# Antibody Fv mutations against a ParE-like toxin

The target is a bacterial ParE-like toxin domain-containing protein.

Target sequence: MICGQAGVAIYKASHTFWACYRKLPRNIQQLADKKFELLKQNPRHPSLRLKKTGSHWAARINRDYRALAIEDGDMLIWVWIGKHDEYTRRLG

Starting Fv, with heavy chain (HC) and light chain (LC) each numbered sequentially: VH: EVQLVESGGGLVQPGGSLRLSCAASGFTFDDVEMHWVRQAPGKGLEWVASIDTENGDTSYADSVKGRFTISADTSKNTAYLQMNSLRAEDTAVYYCAREDDDPDSPSVWMAYWGQGTLVTVSS VL: DIQMTQSPSSLSASVGDRVTITCRASQSISSYLAWYQQKPGKAPKLLIYSASTLQSGVPSRFSGSRSGTDFTLTISSLQPEDFATYYCQQINSYLRTFGQGTKVEIK

Predicted structure:
Amino acid sequence: MICGQAGVAIYKASHTFWACYRKLPRNIQQLADKKFELLKQNPRHPSLRLKKTGSHWAARINRDYRALAIEDGDMLIWVWIGKHDEYTRRLG
Amino acid sequence: EVQLVESGGGLVQPGGSLRLSCAASGFTFDDVEMHWVRQAPGKGLEWVASIDTENGDTSYADSVKGRFTISADTSKNTAYLQMNSLRAEDTAVYYCAREDDDPDSPSVWMAYWGQGTLVTVSS
Amino acid sequence: DIQMTQSPSSLSASVGDRVTITCRASQSISSYLAWYQQKPGKAPKLLIYSASTLQSGVPSRFSGSRSGTDFTLTISSLQPEDFATYYCQQINSYLRTFGQGTKVEIK
């Protein structure tokens, strides 16, 4: 996933991601939309804090929210989005 | 109240080493982006290095890669800049800064700054 | 790498003047630019983020705008406390590049 180019990041979002997404407050949904558009255009943008952590990739939505993806070839499949507390448990 | 206090600056000969510290208070040091930014006398600001204290990722300006190492000790609420192979052009006031992000947009900025610590590399 | 070209490098102005400072990015940085004020012997202070959003507590005489890769900081009526050096910073890449600075001096 480390594009490094001025190119487009390749990603999909799973049905489980959308199920999590639908539970988010509306303002967090809107911010996530902006972050994923930014990911498409500039995956190295500082606000994303995109990093591989164990078997997942993680991105920052804001202080309180995170998203997780898994690799599938050269693509990321986003599988979860939610509160930082649950993110910590999922990685721990 | 958020405070950042740098220390460890001083006079050092070219080729020498120094370790700077940035002690933080007023917030938890567990999921922030911390930076070192330097300013040579009479010159502008230059970003030097960053660390994400949550995941340990680091980034460096080309001018310091291979010579400087940023680190953090979350148990001590302290960031560090290890500076090796120092050169005259590294003479500067070194600031540490905490990056904040906007809860409603992808914007980030350096919200809090320390007062700086002076590093002088005399030839 | 993204270069930030800030101009002018210095200017002289009187209290009450309208002051305009510009930064040009070498490539698109969208709206991911901040403006800082720095007084002698002090750390920088954030004025504006996202090109045009005023930080809390910053007087309304400060404003920022964007046209493509050109960014402008405007002080509508200069006050004595505004004599300082101003820096833009792009935050569209991990390098967080600053402009060279603009010193605003008393005429």

Every complex described here is a computed model, and every binding outcome is a prediction, not a measurement.

## Step 1: HC D52R and LC Y94K

With the starting Fv as the reference, HC Asp52 in CDR-H2 forms a salt bridge with target Arg49, and LC Tyr94 in CDR-L3 rests against target Arg44. Together, D52R and Y94K are predicted to weaken binding sharply. No reliable complex emerges, so the new contacts are unknown. Placing an arginine opposite Arg49 plausibly turns attraction into repulsion, though the two mutations are not separated.

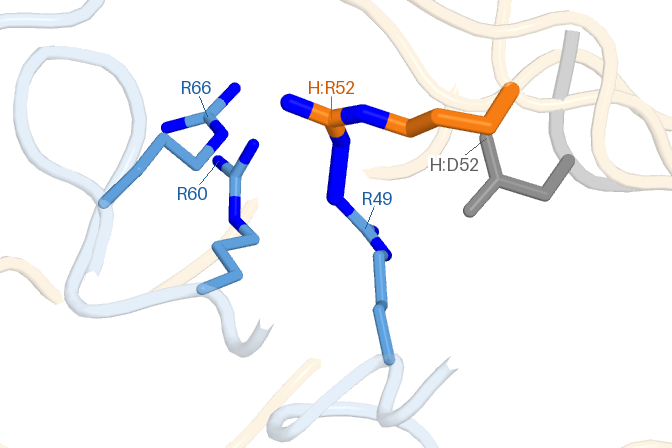
HC D52R near target Arg49, Arg60 and Arg66, with the old side chain gray, the new one orange and target residues blue. Throughout, dashed lines are the polar contacts of just the one model drawn; the discussion ignores those that don't recur across predictions.

## Step 2: HC D31P

HC Asp31 in CDR-H1 pairs with target Arg66 and makes a backbone hydrogen bond to target Arg49. D31P is predicted to weaken binding greatly, and the Fv's placement becomes uncertain. Proline removes the negative charge and restricts the backbone, either of which could explain the loss.

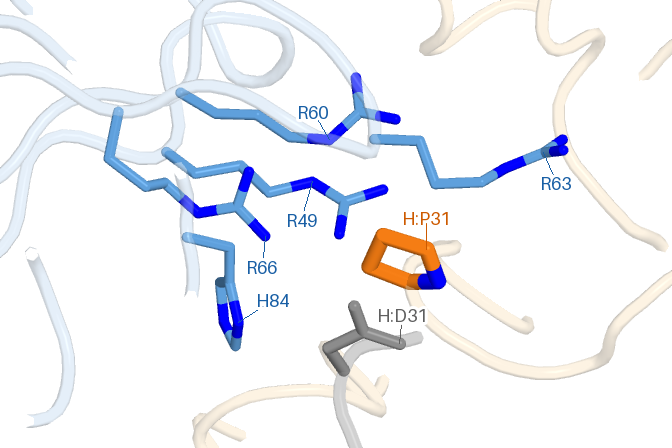
HC D31P with target Arg49, Arg60, Arg66 and His84.

## Step 3: HC E54N and HC P103H

HC Glu54 in CDR-H2 forms a salt bridge with target Arg66 and a hydrogen bond with target His84. In CDR-H3, the backbone of HC Pro103 hydrogen-bonds to target Asn62. The prediction for this pair is much weaker binding, with no dependable model of the interface. Asparagine is shorter than glutamate and uncharged, while replacing proline may loosen the loop. Either could be responsible.

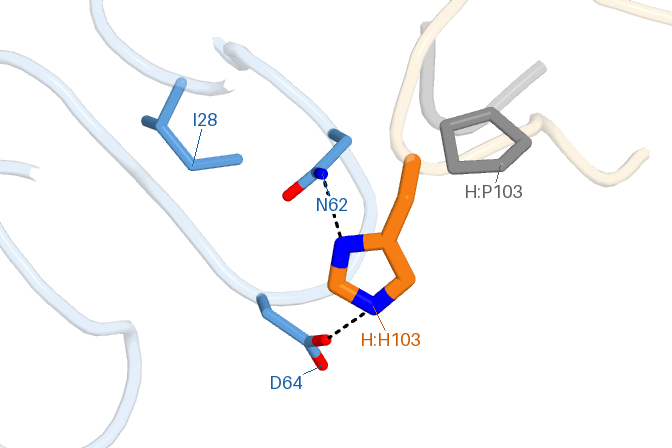
HC P103H beside target Ile28, Asn62 and Asp64.

## Step 4: HC D101L and HC V108H

Both positions lie in CDR-H3, where HC Asp101 forms a salt bridge with target Arg60 and HC Val108 sits against target Ser47. These mutations are predicted to weaken binding severely. The docking is too uncertain to give contacts. Leucine cannot supply the charge that pairs with Arg60, a likely cost, but the histidine's share is unknown.

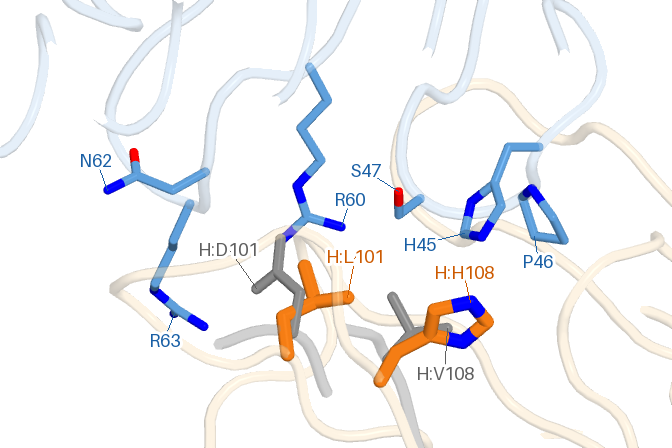
HC V108H and HC D101L with target Pro46, Ser47, Arg60 and Asn62.

## Step 5: HC D100E and LC I91L

HC Asp100 in CDR-H3 has no lasting contact with the target, while LC Ile91 in CDR-L3 makes a backbone hydrogen bond to target His45. The combination is predicted to strengthen binding and becomes the reference. HC Glu100 also lacks a steady partner, and LC Leu91 only grazes target His45 and Pro46. These contacts do not explain the gain, and neither mutation can be credited alone.

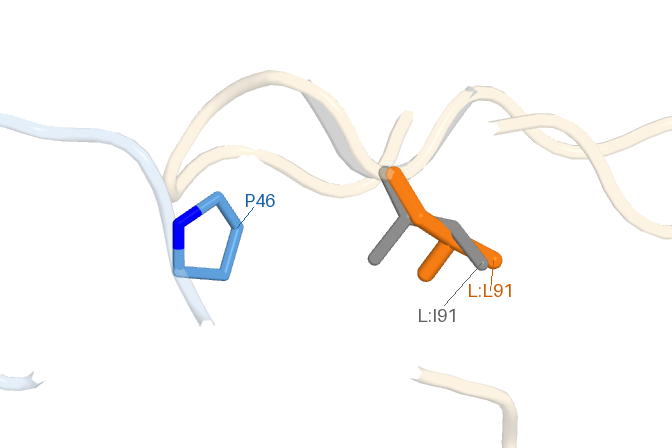
LC I91L next to target Pro46.

## Step 6: HC D101P

HC Asp101 still pairs with Arg60, on a strand of the target. Proline here is predicted to weaken binding drastically, leaving the complex poorly defined. The lost charge is a likely cause, perhaps compounded by strain in CDR-H3.

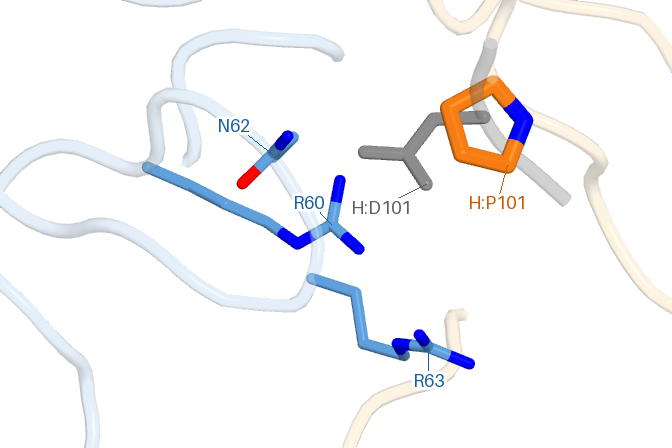
HC D101P with target Arg60, Asn62 and Arg63.

## Step 7: HC E33M and HC V108F

HC Glu33 in CDR-H1 forms a salt bridge with target Arg49, and HC Val108 touches target Ser47. This pair is predicted to strengthen binding, and both mutations enter the reference.

HC Met33 lies against Arg49, which gains a salt bridge with HC Glu99. HC Phe108 covers target Pro46 as well as Ser47. LC Asn92 trades its backbone hydrogen bond to target Asn42 for a hydrogen bond to target His45, and LC Arg96 loses contact with Pro46. The gain may come from added nonpolar contact while Arg49 keeps an acidic partner, although this step cannot divide the credit.

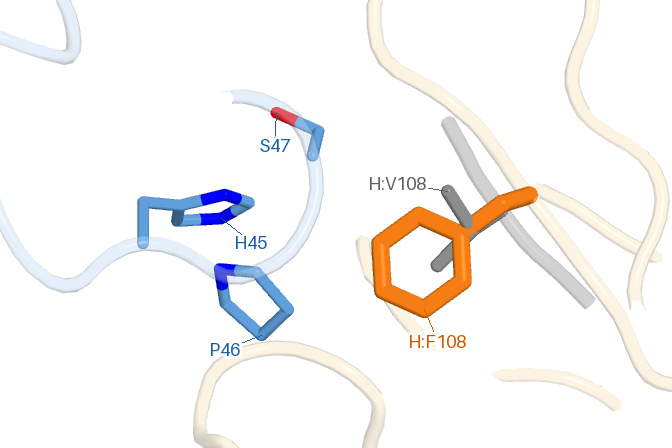
HC V108F with target His45, Pro46 and Ser47.

## Step 8: HC D101F

F replaces D at HC position 101, putting an aromatic ring where Asp101 forms its salt bridge with target Arg60. Predicted binding weakens steeply, and no trustworthy arrangement is found. Aromatic rings can stack with arginine, but that apparently cannot substitute for the charge pair here.

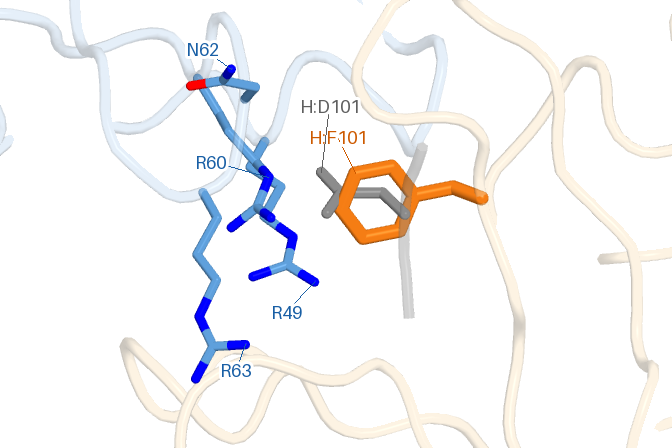
HC D101F among target Arg49, Arg60, Asn62 and Arg63.

## Step 9: HC D101S

The same partner of target Arg60, HC Asp101, now becomes a small polar residue. D101S is predicted to weaken binding, though less than the earlier substitutions here.

HC Ser101 only brushes Arg60. HC Asp31 gains salt bridges to target Arg49 and Arg60, the HC Asp104 backbone bonds to target Lys34, and HC Pro103 loses its bond to target Asn62. Serine may leave room for partial compensation that leucine, proline and phenylalanine do not allow. All four variants are consistent with a need for negative charge.

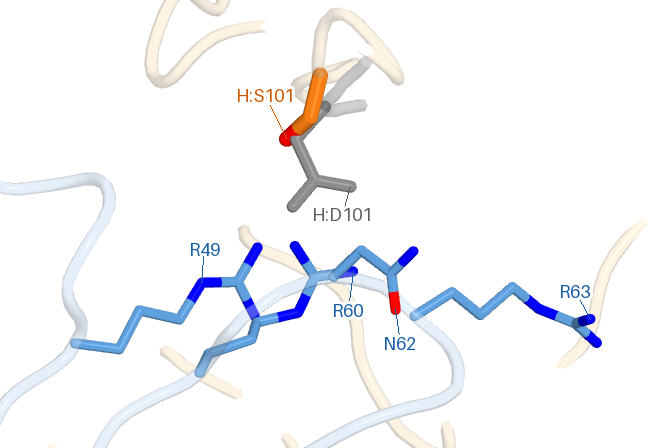
HC D101S among target Arg49, Arg60, Asn62 and Arg63.

## Step 10: HC D31I and LC Y32L

In the reference, HC Asp31 pairs with target Arg66, and LC Tyr32 in CDR-L1 leans on target Leu38 and His45. A large weakening of binding is predicted, and the new contacts cannot be assigned. As with D31P, an acid facing Arg66 disappears, which suggests that its charge matters. Losing the tyrosine ring may also contribute.

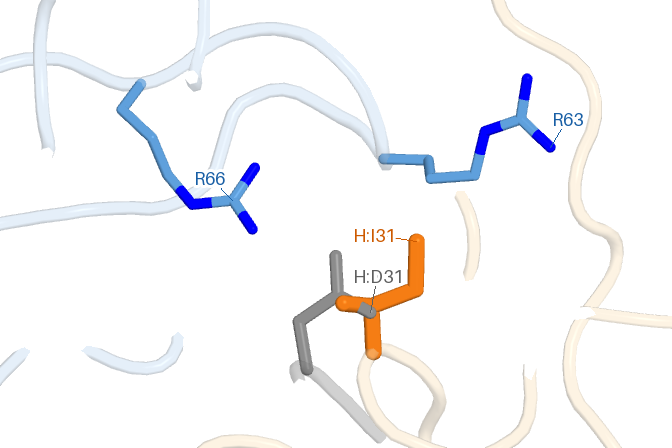
HC D31I with target Arg63 and Arg66.

## Step 11: LC S93P and LC Y94F

In CDR-L3, LC Ser93 lightly touches target Pro46, and LC Tyr94 lies against target Arg44. The two mutations are predicted to weaken binding greatly, with no well-defined complex. Phenylalanine removes only a hydroxyl, whereas proline could reshape the loop. S93P is therefore the likelier cause, but it is not tested alone.

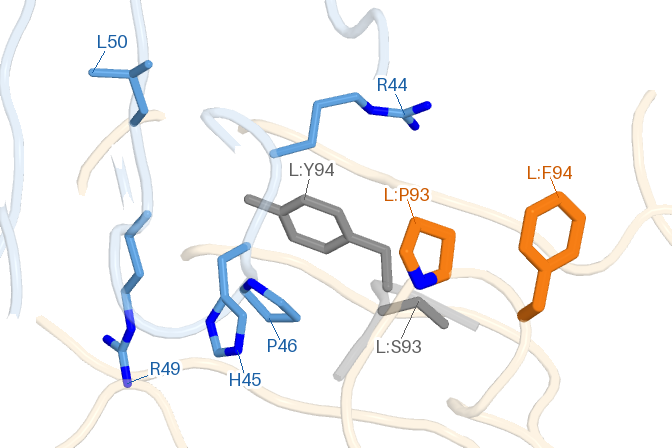
LC Y94F and LC S93P, overlaid on the reference's pose, with target Arg44, His45 and Pro46.

## Step 12: HC E54Q and HC S105I

HC Glu54 engages target Arg66 and His84, while HC Ser105 in CDR-H3 just reaches target Leu31. These mutations are predicted to weaken binding. HC Gln54 makes only faint contact with target His84 and Tyr87, and HC Ile105 skims target Leu31 and Lys34. Glutamine keeps glutamate's length without its charge, so the missing salt bridge is a plausible cause. That also fits E54N, though neither mutation is isolated.

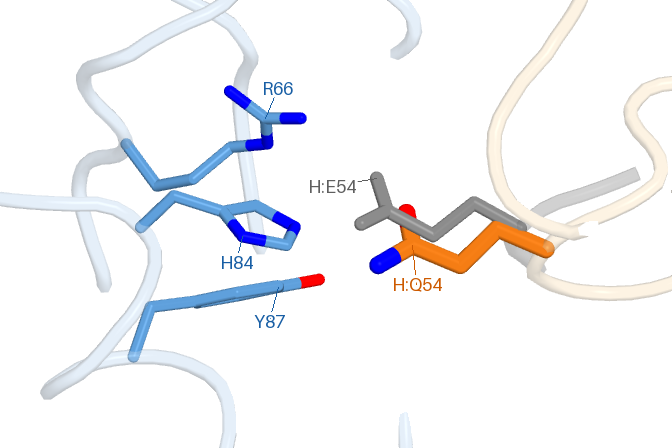
HC E54Q with target Arg66, His84 and Tyr87.

## Step 13: HC F108N

HC Phe108 rests on target Pro46 and Ser47. Asparagine in its place is predicted to weaken binding substantially. HC Asn108 hardly reaches Ser47, and the Fv shifts. Target Arg49 pairs with HC Asp31 instead of HC Glu99, and the bond between HC Pro103 and target Asn62 is lost. The ring thus appears to steady the wider interface in a way a small polar side chain cannot.

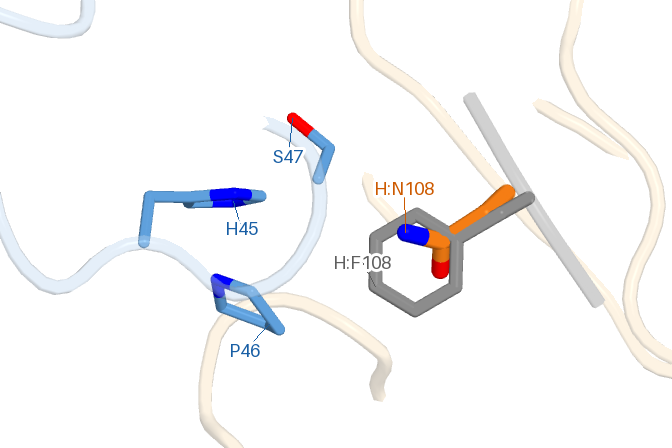
HC F108N with target His45, Pro46 and Ser47.

## Step 14: HC D57E and HC F108Y

HC Asp57 in CDR-H2 lies along target Lys51 and forms a salt bridge with it, while HC Phe108 covers target Pro46 and Ser47. Predicted binding is essentially unchanged, so the reference stays. HC Glu57 and HC Tyr108 keep those contacts, and HC Asp31 adds a salt bridge to target Arg60. Preserving the acid and the six-membered ring seems sufficient, although offsetting effects remain possible.

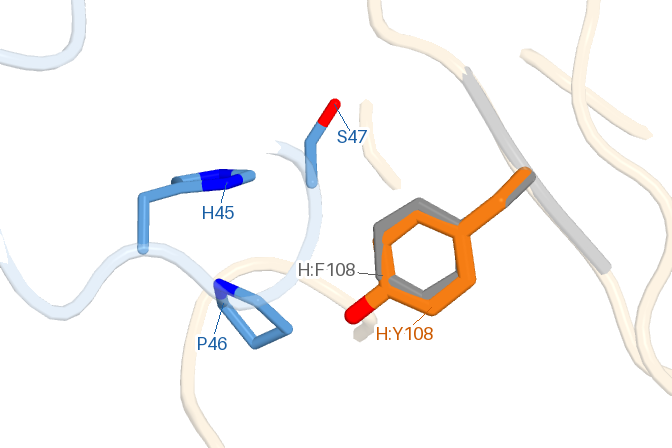
HC F108Y with target His45, Pro46 and Ser47.

## Step 15: LC Y94R

LC Tyr94 sits against Arg44, in a loop of the target. Y94R is predicted to strengthen binding and becomes the reference. LC Arg94 makes only glancing contact with target Arg44 and Pro46, and HC Pro106 loses contact with target Leu38. The contacts do not account for the gain. It does suggest that the losses with Y94K and Y94F may stem from their accompanying mutations.

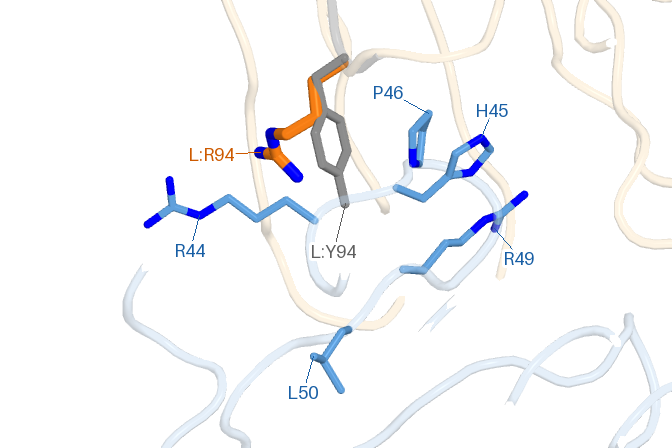
LC Y94R with target Arg44, His45, Pro46 and Arg49.

## Final design

The best design carries HC E33M, D100E and V108F, with LC I91L and Y94R. It is predicted to bind far more strongly than the starting Fv, and its interface is modeled with confidence.

Final sequence: VH: EVQLVESGGGLVQPGGSLRLSCAASGFTFDDVMMHWVRQAPGKGLEWVASIDTENGDTSYADSVKGRFTISADTSKNTAYLQMNSLRAEDTAVYYCAREEDDPDSPSFWMAYWGQGTLVTVSS VL: DIQMTQSPSSLSASVGDRVTITCRASQSISSYLAWYQQKPGKAPKLLIYSASTLQSGVPSRFSGSRSGTDFTLTISSLQPEDFATYYCQQLNSRLRTFGQGTKVEIK

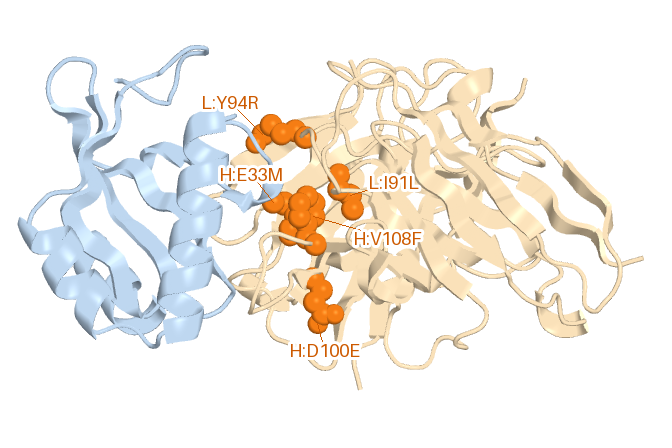
The final complex, with the target pale blue, the Fv pale orange and side chains that differ from the start as orange spheres.

## What this target wants

The predictions favor acidic side chains facing the target's basic residues: HC Asp101 at Arg60, HC Asp31 and Glu54 at Arg66, and aspartate or glutamate at HC position 57 for Lys51. Target Arg49 accepts HC Met33 while pairing with HC Glu99.

Over target Pro46 and Ser47, the models favor phenylalanine or tyrosine at HC position 108. LC Tyr32 and Asn92 hold target His45, while CDR-H3 adds Pro103 at target Asn62, Asp104 at target Asn27, and Pro106 against target Leu31, Lys34 and Lys35. Arginine is preferred to tyrosine at LC position 94, for unclear reasons.

The predictions argue most directly against replacing HC Asp101, putting proline at HC position 31, or shrinking HC Phe108 to asparagine. Paired mutations also caution against neutralizing HC Glu54, reversing the charge of HC Asp52, or placing proline at LC position 93.